Q: What surface does this minibinder cover on its target, a GntR family transcriptional regulator from Mesorhizobium?

The target sequence is MMVVGSSSELKPLDKRPTLADRAYLSLRRALTSGHFAPGEKLTIRDVAAMLDISMTPAKEAMSRLIAEKILRSGSQRSAIVPHLNTHEVGDLYLARISLEASITEEAVNRLTEKDVLKLEAMQSEMETASAESDYKLLLRLNERFHLTIYEAAGMPETFDIIRGLWMRLGPHLNIIFSRQAPTRSFPAHIKLLKSIRARDPVAAAAAVRDDLRLGAERMCQMLADAEKEELTAQAGRTRMPR

The starting binder is MKLNEVKNRIVALDADDQGDMIGWAKKQDDGRWKVVAFQDRPDIEVIVPTREAAKAALRELLS

Predicted complex (target, then binder):
């Protein structure tokens, strides 16, 4: 983003990645790949040591993640990975349903034939991944499928907000799905692809709402199942190894 | 590739001084190590029994 200002104050910065930019991207990748568990504390010192950088860029990267609500501010020099409960998941999905249905409505008549063929190929790949219980691939393909649609709308402010909401759910998806089978069917995706082929924005938005409602139900069930599994394991033994 | 060991974590960094993270390992509550190697497709994830096995797995998977 370019900001016009005085010659000494609001000039655009160099676009080359800084150490803080690289640290931010590395931490994002660590979070979405499950390196940090929900509820875990991240200190600036540990981040700096892990990424082999000084405390300053580590702090800047962590501050950016806190500003984006991907991390929560902790005690001095720390941040915490949020531990979402079912109410918080419902709240995030309420926001997702509202924004993602609306941006889909804007996207439908802007998707090219090449885009639609790509979406259909991704759906076929998701069906294969599901049949093979490859839940990591399924999650990545599902994210790419949705974001491909939303990006076509040409609404970068809304798109960026949506990506942030997906990032905030990411750490829990990795933990939960490592313990449970992925979905086996895609009825809402089938409706969505049909609506896109028909160039019917209202039907496409309705299909996205259906998909996200199904996703919210699955996430809440997986959170409930994970909590039940933890309580059962504690009841079955006196202490877990550390 | 460079492996940085901090407490019960190992981070694999690309070969330059400001290298990106390309994988990690972390000691689990049961004492085994979870290893994740980043890929363009789904990441490779394995569980190994020791820190030394985790370092070897990262070197093999990220080579």
């Amino acid at each position: 983003m370019m900001v016009v200002g005085s010659s000494s104050e609001l000039k655009p910065l160099d676009k080359r990645p800084t150490l803080a930019d690289r640290a931010y991207l590395s931490l994002r990748r660590a979070l979405t790949s499950g390196h940090f568990a929900p509820g875990e504390k991240l200190t600036i010192r540990d981040v700096a040591a892990m990424l082999d950088i000084s405390m300053t860029p580590a702090k800047e990267a962590m501050s950016r993640l806190i500003a984006e609500k991907i991390l929560r501010s902790g005690s001095q020099r720390s941040a915490i990975v949020p531990h979402l409960n079912t109410h918080e998941v419902g709240d995030l999905y309420l926001a997702r349903i509202s924004l993602e249905a609306s941006i889909t409505e804007e996207a439908v008549n802007r998707l090219t034939e090449k885009d639609v063929l790509k979406l259909e190929a991704m759906q076929s790949e998701m069906e294969t991944a599901s049949a093979e219980s490859d839940y990591k691939l399924l999650l990545r393909l599902n994210e790419r499928f949705h974001l491909t649609i939303y990006e076509a709308a040409g609404m970068p402010e809304t798109f960026d907000i949506i990506r942030g909401l997906w990032m905030r759910l990411g750490p829990h998806l990795n933990i939960i799905f490592s313990r449970q089978a992925p979905t086996r069917s895609f009825p809402a995706h089938i409706k969505l692809l049909k609506s896109i082929r028909a160039r019917d924005p209202v039907a496409a938005a309705a299909a996205v709402r259906d998909d996200l409602r199904l996703g919210a139900e699955r996430m809440c069930q997986m959170l409930a199942d994970a909590e039940k599994e933890e309580l059962t394991a504690q009841a079955g033994r006196t202490r877990m190894p550390r | 590739m460079k492996l940085n060991e901090v407490k019960n974590r190992i981070v694999a960094l690309d070969a330059d001084d400001q290298g990106d993270m390309i994988g990690w390992a972390k000691k689990q509550d049961d004492g085994r190590w979870k290893v994740v190697a980043f890929q363009d497709r789904p990441d490779i994830e394995v569980i190994v029994p020791t820190r030394e096995a985790a370092k070897a797995a990262l070197r093999e998977l990220l080579s």

A: A mostly helical one. Binder strands and loops lie across the target's Ala30, Met50 and Leu51, with the charged Arg22, Arg29, Glu40 and Lys136 also in reach. All structures and binding effects here are computed, not measured. Each mutant is compared with the parent sequence, the best design so far.

Q: Do alanine in place of Leu13 and glutamate in place of Gln28, both in binder strands, reduce affinity?

A: Yes, they are predicted to. Leu13 rests against the target's Leu51, which alanine no longer reaches. Position 28 has no lasting contact either way, so lost hydrophobic packing is the likelier cause.

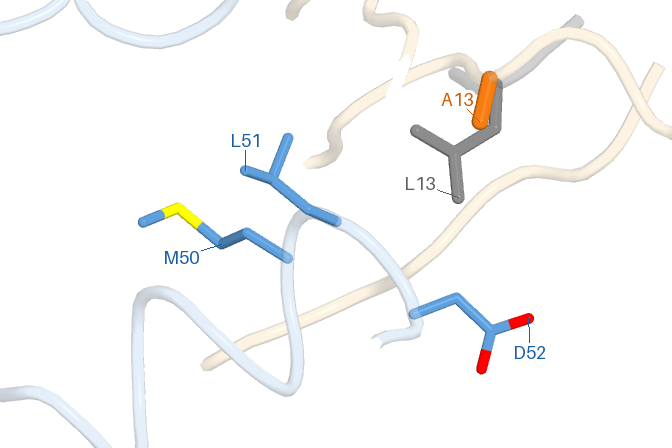
Alanine in place of Leu13 near the target's Met50, Leu51 and Asp52, with the old side chain gray, the new one orange and target residues blue. In every panel, a dashed line is a polar contact in that particular model; the text goes by what most predictions agree on, which may be fewer bonds.

Q: Rank leucine in place of Asp20 and valine in place of Met21, both loop edits, against the parent sequence.

A: They look equivalent in the predictions, so the parent sequence stays. Leucine gives up a salt bridge to the target's Arg22. Valine keeps the backbone hydrogen bond to Ser26 but loses methionine's reach to Ala30 and Leu51. New bonds, from binder Gly19 to Ser26 and binder Asp43 to Arg140, may compensate.

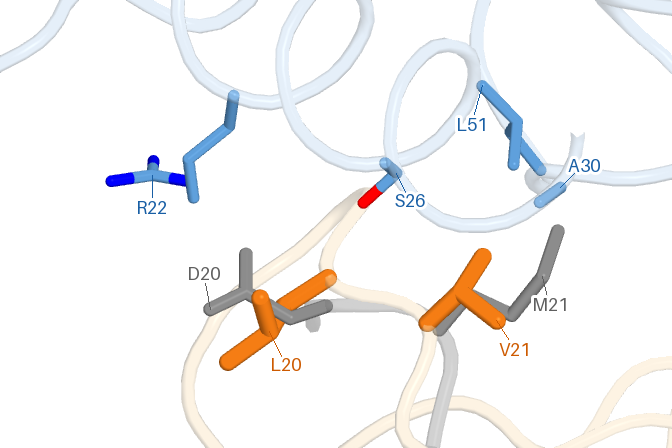
Valine in place of Met21 and leucine in place of Asp20, with the target's Arg22, Ser26, Ala30 and Leu51.

Q: Might arginine in place of Lys26, in the third strand, with tyrosine in place of loop residue Asp29, bind more poorly?

A: No, binding should be similar. Arginine, also long and positive, preserves lysine's salt bridge to the target's Glu40 and hydrogen bond to the His35 backbone. Position 29 stays off the interface. Neither edit is kept.

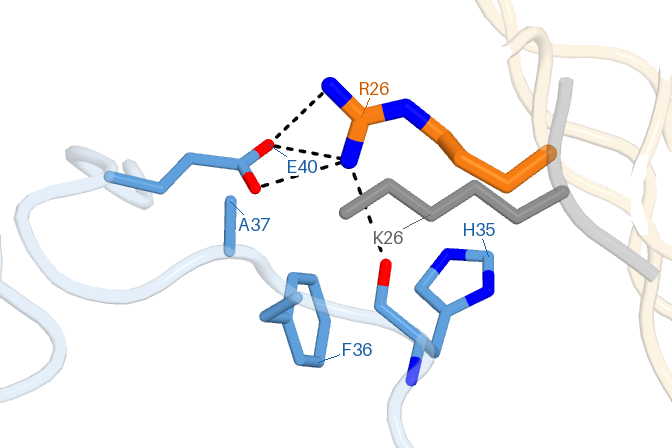
Arginine in place of Lys26, beside the target's His35, Phe36, Ala37 and Glu40.

Q: Is histidine in place of Met21, with alanine in place of Glu45 in the fifth strand, an upgrade or a downgrade?

A: A large predicted downgrade. Met21 lies against the target's Ser26, Ala30 and Leu51, and Glu45 pairs with its Lys136. The mutant cannot be placed reliably on the target, so its contacts are unknown and either edit could be responsible.

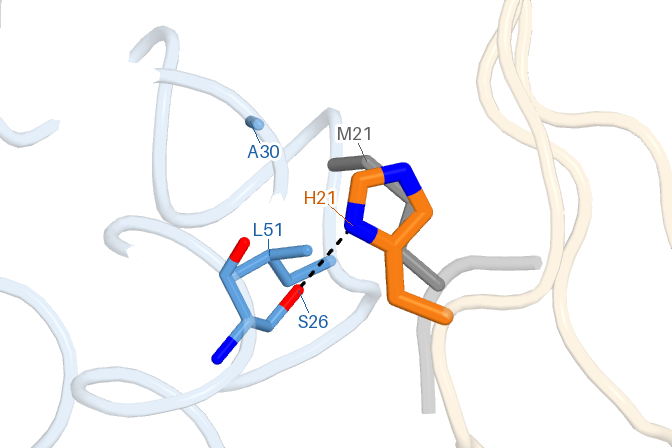
Histidine in place of Met21, with the target's Ser26, Ala30 and Leu51.

Q: Does proline in place of loop residue Gln18 reduce affinity?

A: No, it raises predicted affinity, and this mutant becomes the parent sequence. The backbone hydrogen bond to the target's Arg22 survives, and binder Gly19 gains one to Ser26, although binder Asp20 loses its salt bridge. Proline may stiffen the loop in a shape that suits this helix.

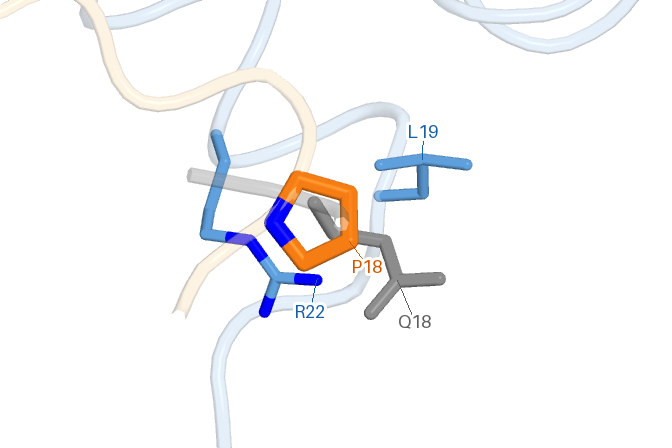
Proline in place of Gln18, near the target's Leu19 and Arg22.

Q: Which binds more strongly, the parent sequence or a mutant with glutamine in place of Leu13 and histidine in place of Lys26?

A: The parent sequence, by prediction. Glutamine still touches the target's Leu51 and hydrogen-bonds to its backbone, but brings a polar group to a greasy spot. Histidine keeps the bond to the target's His35 but loses the Glu40 salt bridge. Either could explain the drop.

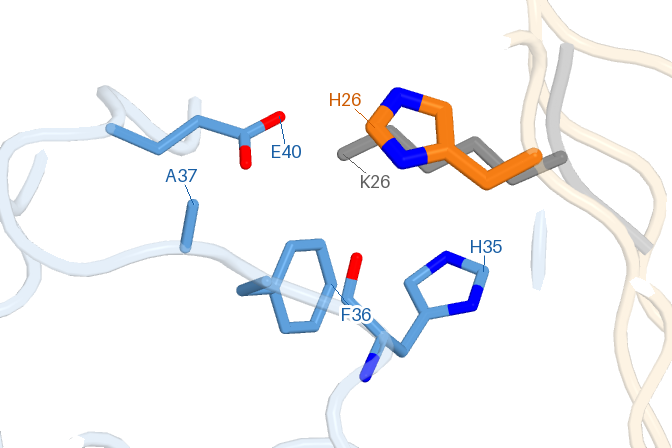
Histidine in place of Lys26, with the target's His35, Phe36, Ala37 and Glu40.

Q: Might tyrosine in place of Met21 weaken binding?

A: Yes, far poorer binding is expected, and no dependable bound arrangement emerges. This lone edit shows that position 21 is sensitive. Flexible methionine fits against the target's Ala30 and Leu51, where a rigid ring is probably too bulky.

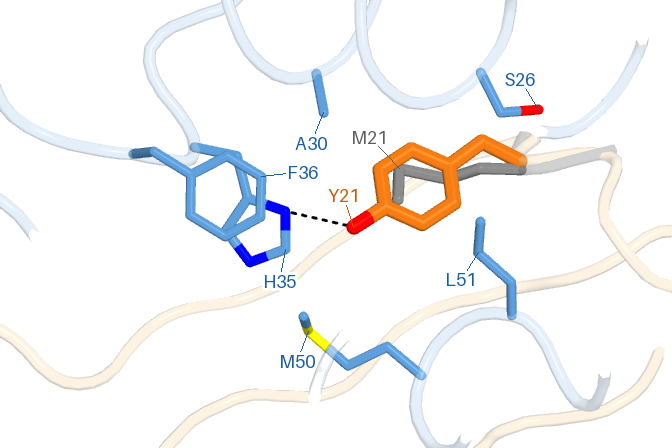
Tyrosine in place of Met21, among the target's Ser26, Ala30, His35, Phe36, Met50 and Leu51.

Q: Is tryptophan in place of loop residue Gly19, with aspartate in place of Glu45, a step up or down?

A: A predicted step down. Tryptophan adds contact with the target's Leu19 and Ile53, but binder Pro18 loses its bond to Arg22, and binder Trp24 its packing against Ser33. Aspartate still pairs with the target's Lys136. Replacing glycine may distort the loop, though the edits are not separated.

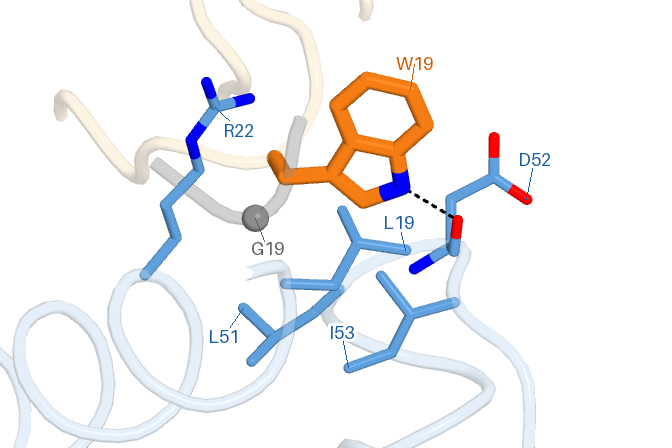
Tryptophan in place of Gly19, near the target's Leu19, Arg22, Leu51, Asp52 and Ile53.

Q: Does arginine in place of Lys26, by itself, reduce affinity?

A: No, predicted affinity stays about as is. Arginine reproduces lysine's contacts with the target's His35 and Glu40, while binder Lys7 loses its salt bridge to Asp46. Either positive side chain seems to serve, and lysine stays.

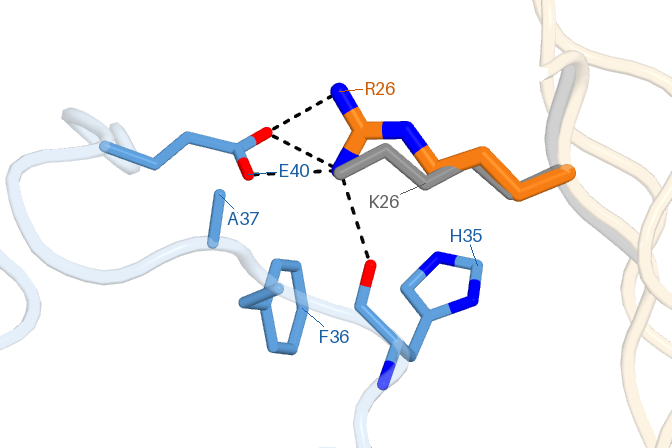
Arginine in place of Lys26, with the target's His35, Phe36, Ala37 and Glu40.

Q: How does asparagine in place of loop residue Gln39 rank against the parent sequence?

A: The mutant appears stronger in the predictions and is carried forward. Gln39 has a backbone hydrogen bond to the target's Arg29, whereas asparagine makes no persistent contact, and binder Glu45 loses some packing against Lys136. The contacts do not explain this gain.

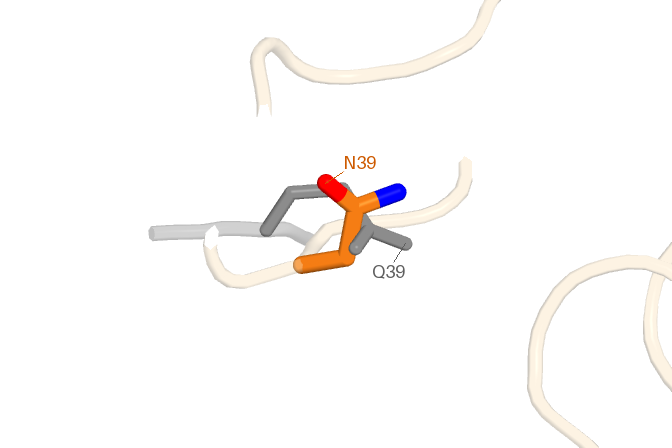
Asparagine in place of Gln39, with no target residue close enough to be drawn.

Q: Might glutamine in place of Met21, with tyrosine in place of loop residue Phe38, bind more poorly?

A: Yes, much poorer binding is expected. Glutamine hydrogen-bonds to the target's Ser26 but abandons Ala30 and Leu51. Tyrosine keeps phenylalanine's contact with Arg29 and adds a hydrogen bond to Ser33. A polar amide beside a hydrophobic patch is the more plausible cause.

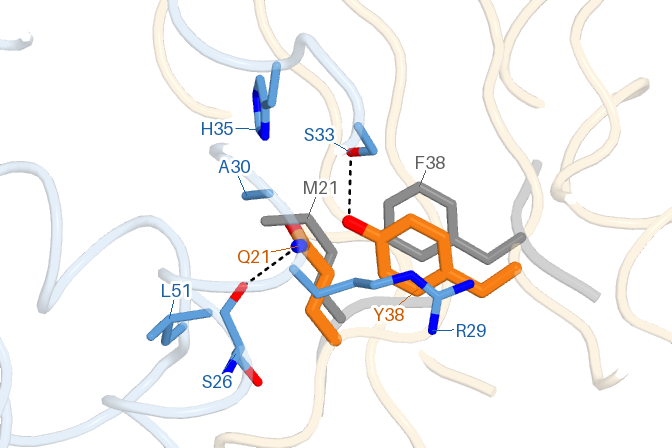
Glutamine in place of Met21 and tyrosine in place of Phe38, with the target's Ser26, Arg29, Ala30, Ser33, His35 and Leu51.

Q: Is tyrosine in place of Phe38, with glycine in place of loop residue Pro42, an upgrade or a downgrade?

A: A predicted upgrade, and both edits join the parent sequence. Tyrosine still lies against the target's Arg29, and its hydroxyl offers hydrogen bonds to Ser33 and the Ala30 backbone. Glycine only grazes Leu137, where proline sat, while binder Arg41 gains a salt bridge to Glu125. Neither edit can take sole credit, but the result points further to glutamine as the previous mutant's problem.

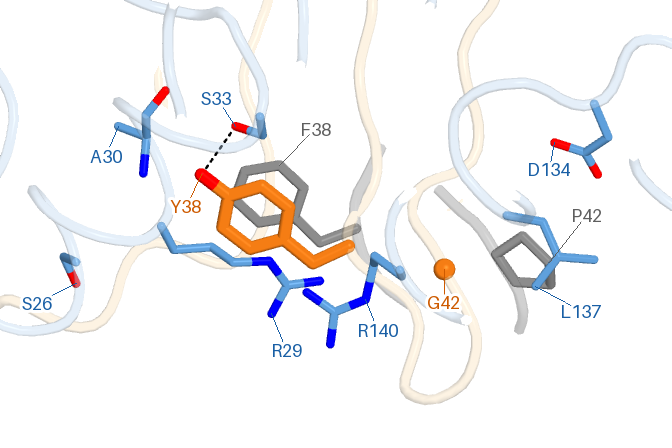
Tyrosine in place of Phe38 and glycine in place of Pro42, with the target's Ser26, Arg29, Ala30, Ser33, Asp134, Leu137 and Arg140.

Q: Do threonine in place of Arg9, in the second strand, and threonine in place of loop residue Asp17 reduce affinity?

A: No, they raise predicted affinity, and both are kept. Position 9 still touches the target's His35 but gives up a hydrogen bond to it, contact with Phe36 and a salt bridge to Glu40. Thr17 settles against the target's Arg22, which aspartate only brushed, and binder Lys26 gains packing against His35. This closer fit may outweigh the losses.

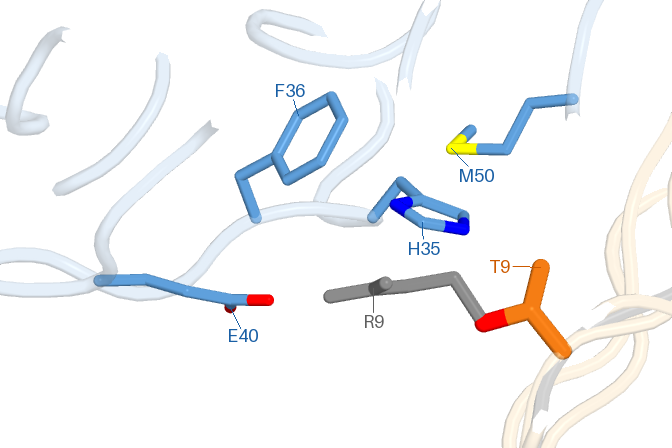
Threonine in place of Arg9, near the target's His35, Phe36, Glu40 and Met50.

Q: Rank aspartate in place of Asn8 and methionine in place of Asp20, both in loops, against the parent sequence.

A: Their predicted binding is about equal, so nothing is adopted. Position 8 has no stable contact before or after. Methionine leans on the target's Arg22, whereas Asp20 just skims Ser26, but binder Asp40 loses its backbone bond to Arg140.

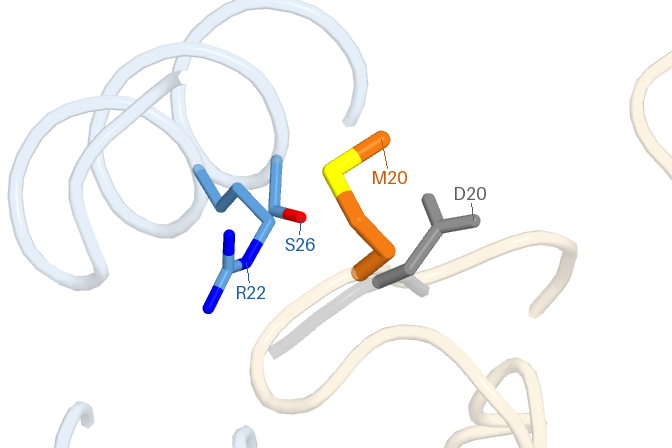
Methionine in place of Asp20, with the target's Arg22 and Ser26.

Q: Might glutamine in place of Val36, in the fourth strand, with serine in place of Glu45, weaken binding?

A: Yes, poorer binding is expected. Glutamine makes fuller contact with the target's Ser33 than valine does, but serine loses glutamate's salt bridge to Lys136 and hydrogen bond to Tyr135. Binder Lys34 now lies close to Lys136, so removing the acid may leave like charges unbalanced.

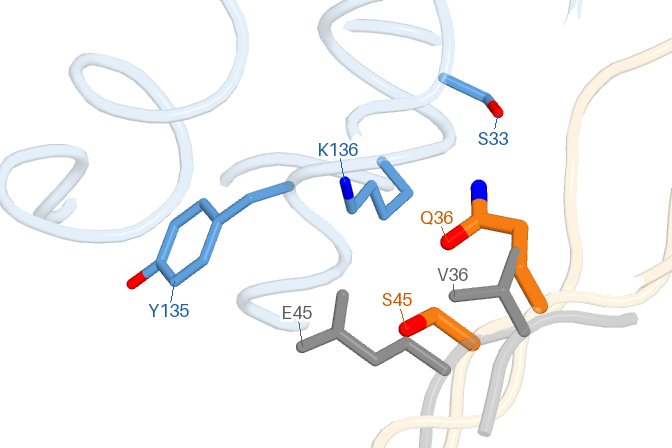
Serine in place of Glu45 and glutamine in place of Val36, with the target's Ser33, Tyr135 and Lys136.

Q: Are the loop edits proline in place of Asp29 and glutamate in place of Asp40 an upgrade or a downgrade?

A: Neither, a predicted sideways move, and the parent sequence stands. Binder position 29 remains clear of the target. Position 40 keeps its charge, and its backbone hydrogen bond simply shifts from the target's Arg140 to Arg144.

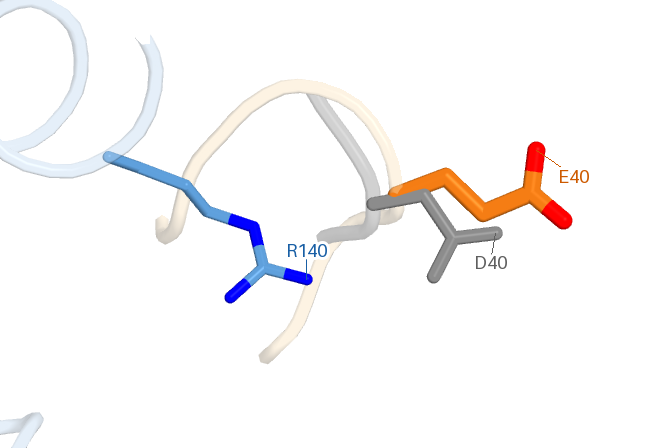
Glutamate in place of Asp40, near the target's Arg140.

Q: Which design is best overall?

A: The one carrying Thr9, Thr17, Pro18, Tyr38, Asn39 and Gly42. It is predicted to bind far better than the start, with a confidently modelled interface.

Its sequence is MKLNEVKNTIVALDADTPGDMIGWAKKQDDGRWKVVAYNDRGDIEVIVPTREAAKAALRELLS

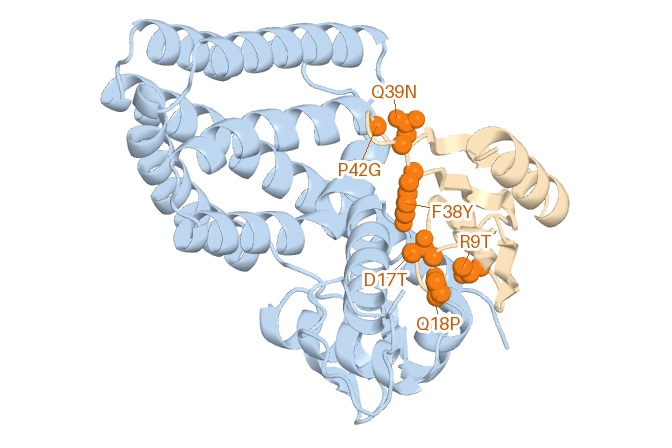
The final complex, with the target pale blue, the binder pale orange and side chains that differ from the start as orange spheres.

Q: What does this target want from a binder?

A: The predictions favor hydrophobic side chains over the target's Ala30, Met50 and Leu51, supplied by binder Val6, Val11, Leu13 and Met21. Position 21 looks the most sensitive: valine is tolerated in one paired edit, but rings and polar groups are best avoided. Along the target's Arg22 and Ser26, they favor a loop with Pro18 and Gly19 making backbone hydrogen bonds. Near its Ser33, binder Trp24 and Tyr38 offer aromatic rings that can also hydrogen-bond.

Around that center, they favor lysine or arginine at binder position 26 for the target's Glu40, and glutamate at 45 for its Tyr135 and Lys136. Shrinking Leu13, shortening Glu45 or enlarging Gly19 calls for caution, though each appears only in paired edits. Extra contacts alone do not ensure better predicted binding, and the salt bridges from binder Arg9 and Asp20 appear dispensable.